Q: The target is the ArnR1-like winged helix-turn-helix domain-containing protein from Candidatus Bathyarchaeota archaeon.

Target sequence: MAFERKFQLVKAVLLKLEKKPMRWTPLLKAMIQECGSPPRLYYTLKFLEKNGFAEKILIKDKPHWNITPKGRELLKALLFDAKN

Starting antibody Fv: VH: QVQLQESGPGLVKPSETLSLTCTVSGGSVSNDDYYWGWIRQPPGKGLEWIGSIYLGISIGYNPSLKSRVTISVDTSKNQFSLKMNSMTAADTAVYYCARLKMLDADSDSDSFGFYFDYWGQGTLVTVSS VL: QSALTQPPSVSGAPGQRVAISCTGSSAYINEDIDVHWYQQLPRTAPKLLIYGNSKRPSGVPDRFSGSQSGTSASLVITGLQPEDEADYFCQSTTTDESIDVFGTGTKVTVL

Folding the sequences together gives this model.
């Protein structure tokens, strides 16, 4: 069942972005052991973007992934429910 | 300019293990912008991807080969390697190593993909009967 | 049975236009999955020809162009030249497991 794996990956990504906006390669390096493959990370970010939990912002004209206020609320809920 | 060169035996007996090494020059297997992979081509036939690796972590294997394949990296020698167990005559092919690049995920692109931007010259591996 | 299907061969006279199709299911080609193309001259390694559906690496002539629509991609060669006689392969990567797949290959013959 891929649902719980996607759920844990969403939480892990939001935890990284909570600390600072990140470009793709630094984020992939931080996540590769957890996600196992670059497309899983990529489509997790696209899922977060489409639902308003993450966004791309420009820092020195370079796109960075950034958590939104809505994403911070999701992360808070995920951390509260993380009893296992 | 990055260059890739395959090395290893050209002849392998049935049921034995193939070991190939790709030596990278003009670049680094530790460069986090790039991925490294193996592809094969049976004589007169098409291309078949075997597997890929990123920073020493396997990121995928061809499902039909997965049970017999291991890809690894030796950063001190700037090499990556293919190990394929239980070789049969059907595994006779030219084996290529290649560098992969991911389509720029930092752009506004809504699309995804890996592409093979530099290839080794290939090495023929024959599995004798 | 192949994930990406191409015609086995196409031919054209010098100066003509040829097109090579690459078709697959939505698991292999869709709006989120780009198609890449390789040229393989006789007895040589493949060379990247087109990436990201339509982008040309440095050194590839503009008579080579690519496009993608739905579950199909196309490579077009205009102004066909004798040195274009080669095998051509499309390729994509699946979205969920990073599985790279190559098309069945197309031999281009210059008449």
């Amino acid at each position: 069942m891929a649902f719980e794996r996607k759920f844990q990956l969403v939480k892990a990504v939001l935890l990284k972005l909570e600390k600072k906006p990140m470009r793709w390669t630094p984020l992939l390096k931080a996540m590769i052991q957890e996600c196992g493959s670059p497309p899983r990370l990529y489509y997790t970010l696209k899922f977060l973007e489409k639902n308003g939990f993450a966004e791309k912002i420009l820092i020195k004209d370079k796109p960075h992934w950034n958590i939104t206020p809505k994403g911070r609320e999701l992360l808070k809920a995920l951390l509260f429910d993380a009893k296992n | 300019q990055v260059q890739l060169q395959e090395s290893g035996p050209g002849l392998v007996k049935p049921s034995e293990t193939l070991s190939l090494t790709c030596t990278v020059s003009g670049g680094s297997v530790s460069n986090d912008d790039y991925y490294w992979g193996w592809i094969r081509q049976p004589p007169g036939k098409g291309l078949e991807w075997i597997g890929s690796i990123y920073l020493g972590i396997s990121i995928g294997y061809n499902p039909s080969l997965k049970s017999r394949v291991t890809i690894s990296v030796d950063t001190s020698k700037n090499q990556f390697s293919l190990k394929m167990n239980s070789m049969t005559a059907a595994d006779t092919a030219v084996y290529y190593c290649a560098r992969l690049k991911m389509l720029d995920a930092d752009s506004d692109s809504d699309s995804f993909g890996f592409y093979f931007d530099y290839w080794g010259q290939g090495t023929l591996v024959t599995v004798s009967s | 049975q192949s994930a990406l299907t191409q015609p086995p061969s196409v031919s054209g006279a010098p100066g003509q236009r040829v097109a090579i199709s690459c078709t697959g299911s939505s698991a292999y080609i869709n709006e989120d999955i780009d198609v890449h193309w390789y040229q393989q001259l006789p007895r040589t390694a493949p060379k990247l020809l087109i990436y990201g559906n339509s982008k040309r690496p440095s050194g590839v002539p503009d008579r080579f162009s690519g496009s993608q629509s739905g579950t199909s991609a196309s490579l077009v060669i205009t102004g066909l030249q004798p040195e274009d006689e080669a095998d051509y392969f499309c390729q994509s990567t699946t979205t969920d497991e990073s599985i790279d797949v190559f098309g069945t290959g197309t031999k281009v013959t210059v008449l």

A: Every structure and effect on binding discussed here is computed, not measured.

Q: Numbering runs sequentially along each chain, with H: for heavy, L: for light and no prefix for the target. H:A105, in CDR-H3, rests against W24 and Y42. Should I worry that H:A105P might wreck binding?

A: No, it should enhance it, and this design becomes the incumbent. The proline touches the same two aromatic residues, so new contacts don't explain the gain. Its ring restricts the backbone and may hold the loop in a shape that suits the target.

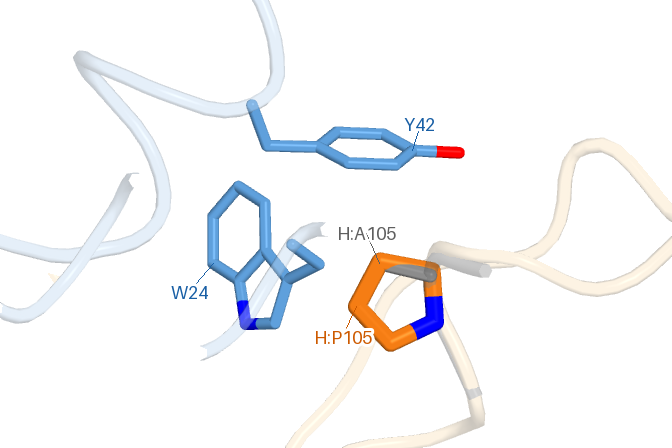
H:A105P is shown beside W24 and Y42, with the old side chain gray, the new one orange and target residues blue. Here and below, any dashes link polar atoms that lie close in one sampled model; the text follows the consensus of the predictions, so the two can differ.

Q: H:L55, in CDR-H2, lies against K29. After H:L55D, how well does the antibody bind?

A: Probably less well than before, so the leucine stays. The aspartate hardly reaches K29 and forms no salt bridge. Lysine has a long hydrocarbon stem, and covering it seems more useful here than placing a short acidic side chain nearby.

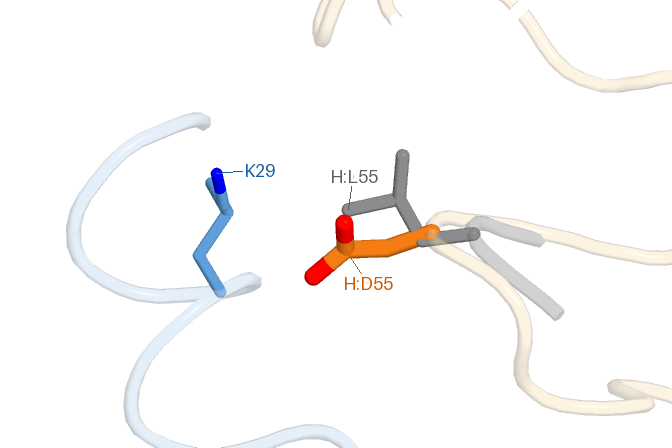
H:L55D is shown with target residue K29.

Q: H:M102, in CDR-H3, contacts W24 and Y42. Would you expect H:M102Q to loosen the antibody's hold?

A: No, the predicted hold is about the same, and the incumbent keeps its methionine. Glutamine stays against W24 and hydrogen-bonds to it, but leaves Y42. Meanwhile H:F112 picks up P38, and H:D106 stops packing against W24. These gains and losses may roughly cancel.

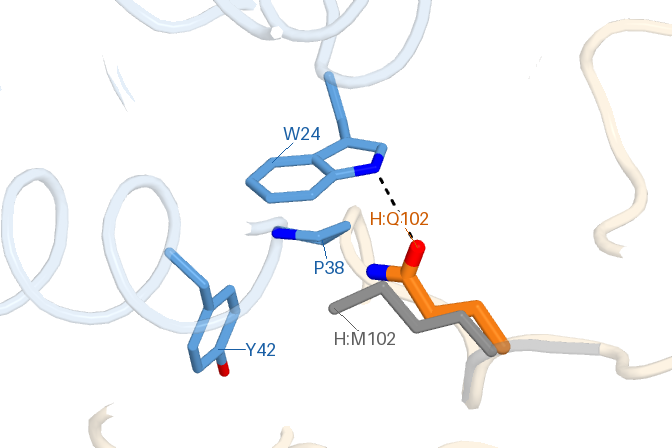
H:M102Q is shown among W24, P38 and Y42.

Q: In the same loop, H:D106 forms a salt bridge with R23, touches W24 and hydrogen-bonds to its backbone. Should H:D106I be avoided when paired with H:M102D, which replaces the methionine on W24 and Y42?

A: Yes, predicted binding drops, and neither mutation is kept. H:D102 touches and hydrogen-bonds to W24, while H:I106 trades the old contacts for one with P63. H:D110 gains a backbone hydrogen bond to Y42, and H:F112 reaches P38. Losing the salt bridge could be costly, as could putting a charge beside tryptophan, but this design can't separate the two.

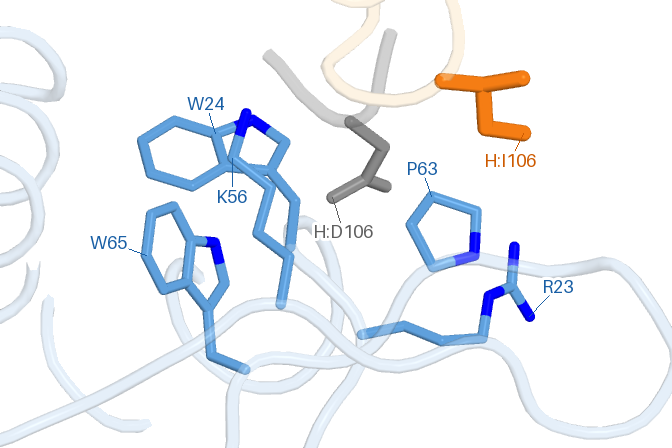
H:D106I is shown with R23, W24, K56, P63 and W65.

Q: L:E97, in CDR-L3, only grazes R40. I'm worried L:E97W might harm binding. Should I be?

A: Yes, binding is predicted to worsen, so the glutamate remains. Tryptophan does settle against R40, and the contacts alone don't explain the decline. Possibly a negative charge near that arginine is worth more than the added packing.

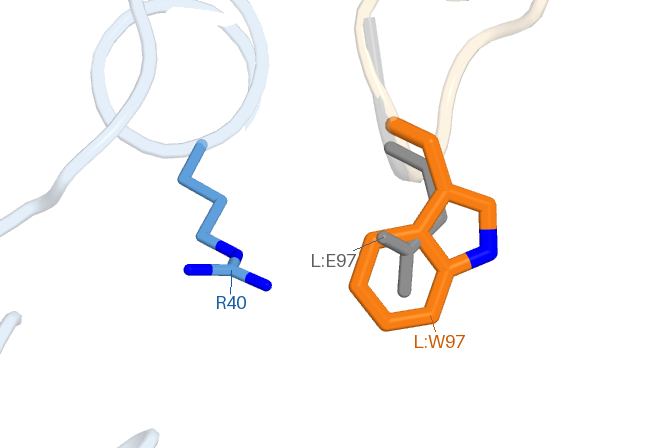
L:E97W is shown next to R40.

Q: H:F114, in CDR-H3, sits against P38. How does binding fare after H:F114L?

A: It is probably weaker, and the incumbent stands. Leucine makes no lasting contact with the target. H:M102 reaches P38, and H:D110 gains bonds to Y42 and K56, but packing is lost between H:D32 and T25, H:Y35 and L28, and H:L55 and K29. Removing the ring may shift the antibody and ease CDR-H1 and CDR-H2 off that helix.

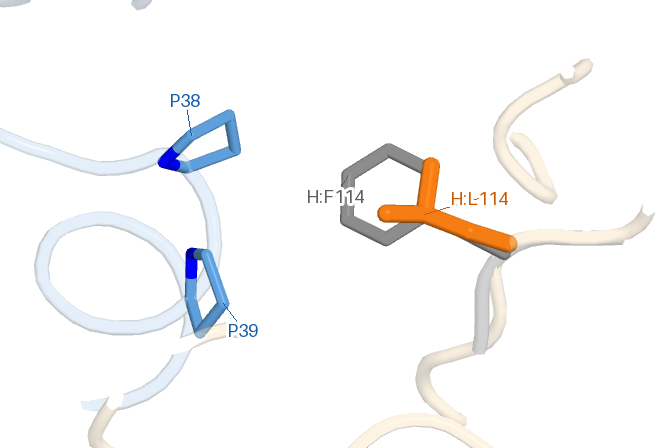
H:F114L is shown with P38 and P39.

Q: Would you expect H:M102Q and H:F114L together to loosen the hold? They replace both the methionine on W24 and Y42 and the phenylalanine on P38.

A: No, the pair is predicted to tighten it, and both join H:A105P in the new incumbent. H:Q102 touches and hydrogen-bonds to W24, while H:L114 again has no stable contact. H:I59 gains I32, H:D106 gains P63 and H:F112 gains P38, although H:P105 leaves Y42 and H:D106 leaves W24.

One mutation is neutral alone and the other harmful, so the benefit belongs to the combination. Perhaps the loop settles into a better arrangement only when both side chains change.

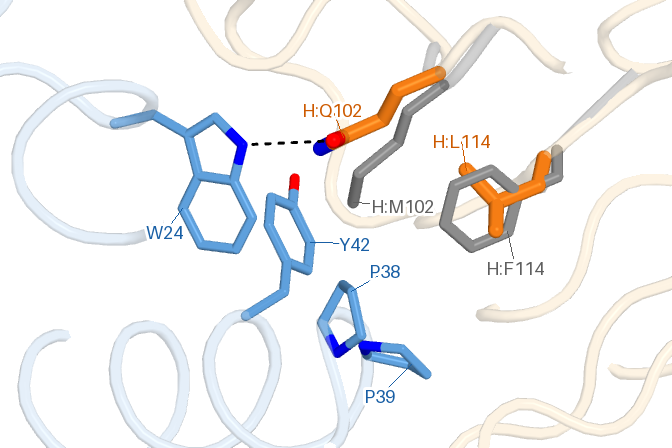
H:M102Q and H:F114L are shown with W24, P38, P39 and Y42.

Q: H:Y35, in CDR-H1, touches P38. H:F112, in CDR-H3, now spans P38, P39, Y42 and Y43, with a backbone hydrogen bond to Y43. Should H:Y35F with H:F112L be avoided?

A: Yes, computed binding falls sharply, and the pair is dropped. H:F35 still touches P38, but H:L112 keeps only P39 and Y42. K29 loses its salt bridge with H:D32 and its contact with H:Y54, and H:I59 leaves P38. Leucine may be too small to cover this patch of prolines and tyrosines, though H:Y35F could share the blame.

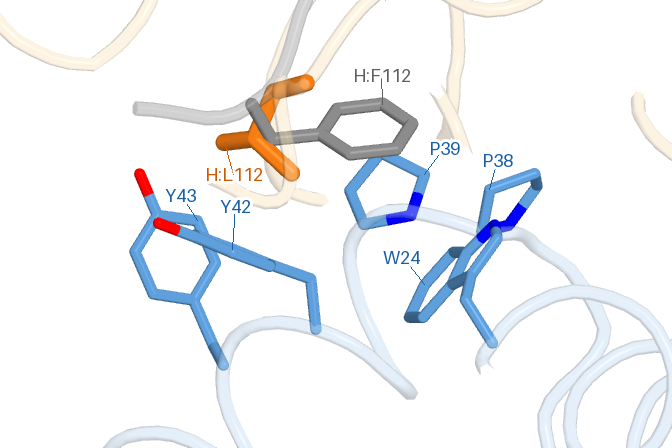
H:F112L is shown among W24, P38, P39, Y42 and Y43.

Q: H:Y54, in CDR-H2, lies across L28, K29 and I32. After H:Y54I, how well does the antibody bind?

A: Probably far less well, so the tyrosine stays. Isoleucine just brushes L28, and H:I57 loses Q33. Being hydrophobic is apparently not enough, since a short, branched side chain lacks tyrosine's reach across this helix face.

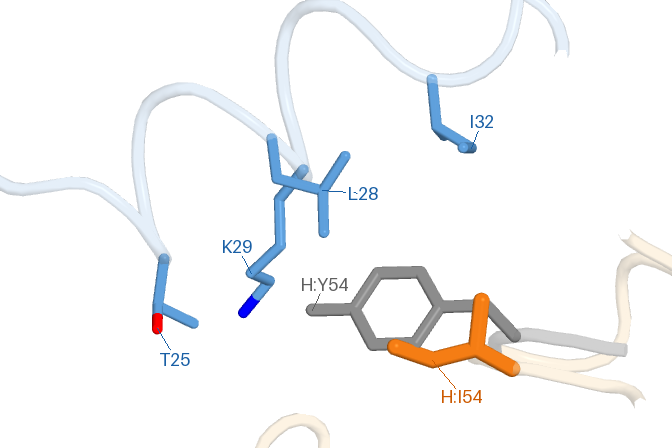
H:Y54I is shown with T25, L28, K29 and I32.

Q: In the incumbent, H:D106 pairs with R23 and touches P63. Should I be worried about H:D106R?

A: Yes, binding is predicted to become much worse, and the aspartate is retained. Arginine keeps the P63 contact, but the salt bridge goes, along with backbone hydrogen bonds from H:S107 to K56 and H:S111 to Y42. A positive charge near R23 probably turns attraction into repulsion and unsettles the neighbouring stretch of loop.

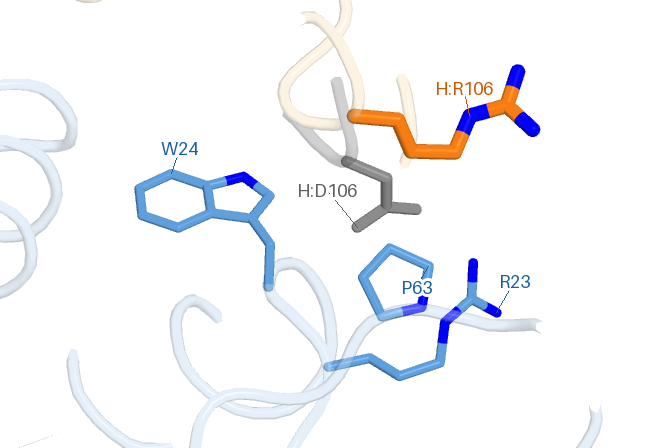
H:D106R is shown beside R23, W24 and P63.

Q: H:Q102 touches W24 and hydrogen-bonds to it. Would you expect H:Q102F to loosen the hold?

A: Yes, the modelled hold loosens greatly, so glutamine stays. Phenylalanine contacts W24, P38 and Y42. H:D33 gains a hydrogen bond to T25, H:P105 regains Y42, and H:D106 bonds to the W24 backbone again. But glutamine's hydrogen bond is gone, H:F112 loses P38 and its bond to Y43, and L:D96 loses its backbone bond to S37. The new ring may compete with H:F112 for space, making contacts at the expense of better ones.

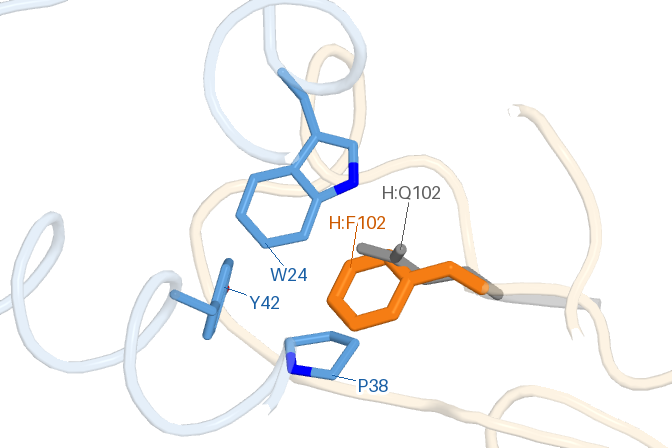
H:Q102F is shown with W24, P38 and Y42.

Q: H:I59, in CDR-H2, touches both I32 and P38. How good is binding after H:I59Y?

A: Probably poorer than before, and the incumbent is unchanged. Tyrosine keeps P38 but gives up I32, and H:Y54 slips off K29. The more compact isoleucine seems to fit better between these two nonpolar residues.

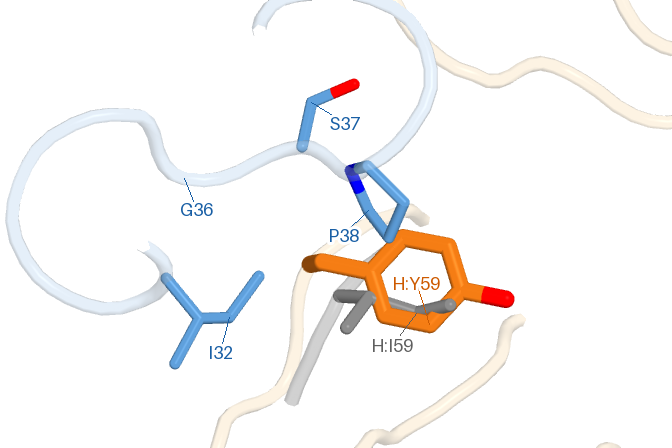
H:I59Y is shown with I32, G36, S37 and P38.

Q: Back at H:Y54, which covers L28, K29 and I32, should H:Y54H be avoided?

A: Yes, predicted binding drops steeply, and tyrosine is kept. Histidine scarcely meets L28. H:L55 moves onto that residue, but H:D32 stops packing against T25 and K29, and H:I59 leaves I32. Taken with the isoleucine design, this suggests the site needs a large ring, which the smaller, more polar histidine can't supply.

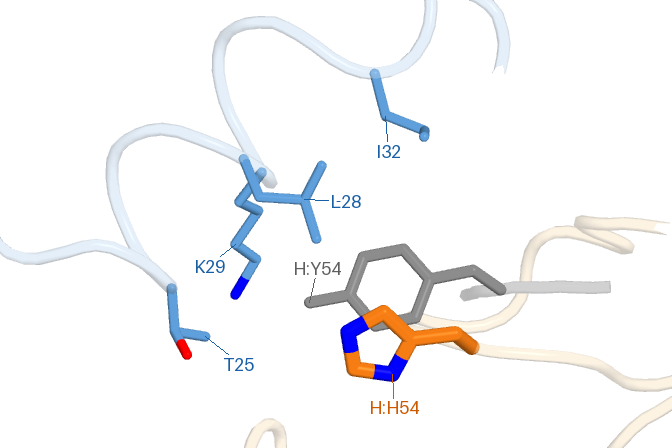
H:Y54H is shown against T25, L28, K29 and I32.

Q: H:S111, in CDR-H3, makes a backbone hydrogen bond to Y42, while L:E97 skims S37, P39 and R40. Could H:S111M with L:E97L wreck binding?

A: Yes, it is predicted to be far worse, and neither is carried forward. This design has no reliable modelled placement on the target, so contacts can't explain the result or tell which mutation is responsible.

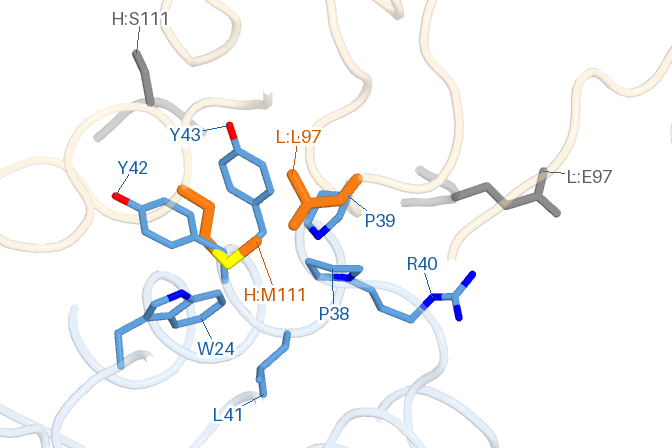
H:S111M and L:E97L are laid onto the incumbent's pose, with W24 and the stretch from P38 to Y43.

Q: H:F112 covers P38, P39, Y42 and Y43. Would H:F112V by itself loosen the hold?

A: Yes, the predicted hold is much looser, so phenylalanine stays. Valine still touches P39, Y42 and Y43, but loses P38 and the backbone bond to Y43. Backbone bonds from H:S111 to Y42 and L:D96 to S37 also go, as does the contact of H:Y54 with K29. As the design containing leucine hints, the full ring probably both fills this patch and helps seat the rest of the interface.

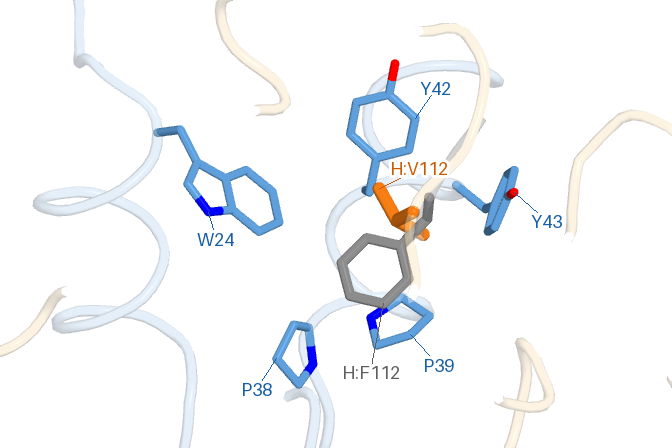
H:F112V is shown among W24, P38, P39, Y42 and Y43.

Q: L:D32, in CDR-L1, leans on Y43 and makes a backbone hydrogen bond to it. Should L:D32G be avoided?

A: Not necessarily; it is predicted to be about neutral, though it doesn't displace the incumbent. Glycine loses the packing but keeps the hydrogen bond, which suggests the side chain adds little here.

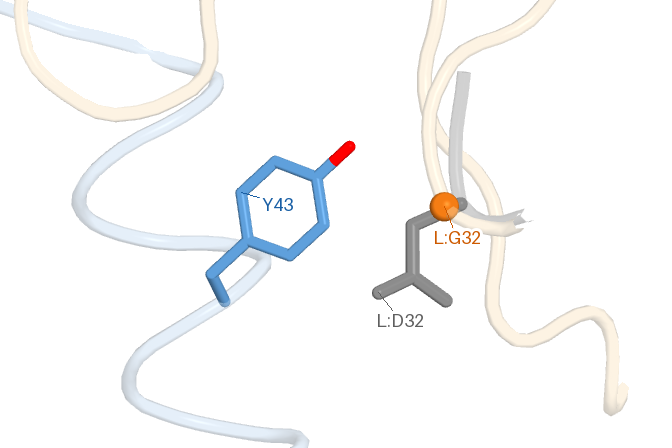
L:D32G is shown beside Y43.

Q: Which design is best overall?

A: The one carrying H:M102Q, H:A105P and H:F114L. It is predicted to bind far better than the starting antibody, and its interface is modelled with confidence.

Final sequence: VH: QVQLQESGPGLVKPSETLSLTCTVSGGSVSNDDYYWGWIRQPPGKGLEWIGSIYLGISIGYNPSLKSRVTISVDTSKNQFSLKMNSMTAADTAVYYCARLKQLDPDSDSDSFGLYFDYWGQGTLVTVSS VL: QSALTQPPSVSGAPGQRVAISCTGSSAYINEDIDVHWYQQLPRTAPKLLIYGNSKRPSGVPDRFSGSQSGTSASLVITGLQPEDEADYFCQSTTTDESIDVFGTGTKVTVL

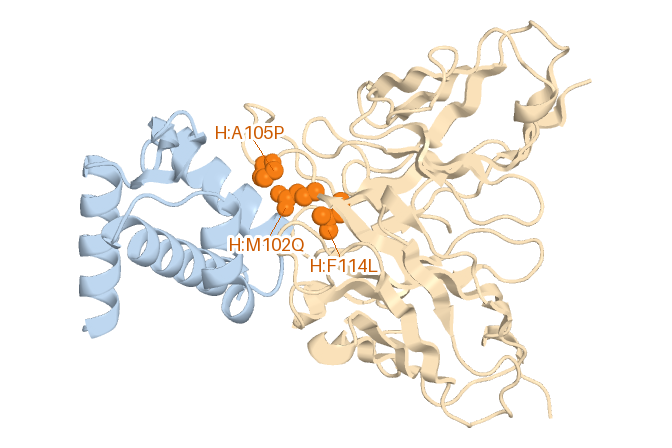
The whole final complex is shown with the target pale blue, the antibody pale orange and the side chains that differ from the start as orange spheres.

Q: What does this target want from a binder?

A: The predictions favor two large aromatic anchors: H:F112 over P38, P39, Y42 and Y43, and H:Y54 across L28, K29 and I32. Around the tyrosine they favor aliphatic side chains, with H:L55 on K29 and H:I59 between I32 and P38. At W24 they favor a rigid H:P105 and a neutral, hydrogen-bonding H:Q102, the latter helping only when paired with H:L114.

They also favor an acidic H:D106 facing R23. Other modelled salt bridges join H:D32 to K29, H:D110 to K46, and L:D96 to R5 and R40, although no mutation tests them directly.

They argue against shrinking either anchor, reversing the charge at H:D106, making H:L55 acidic, or putting bulky rings at H:I59, H:Q102 or L:E97, even where the ring makes new contacts.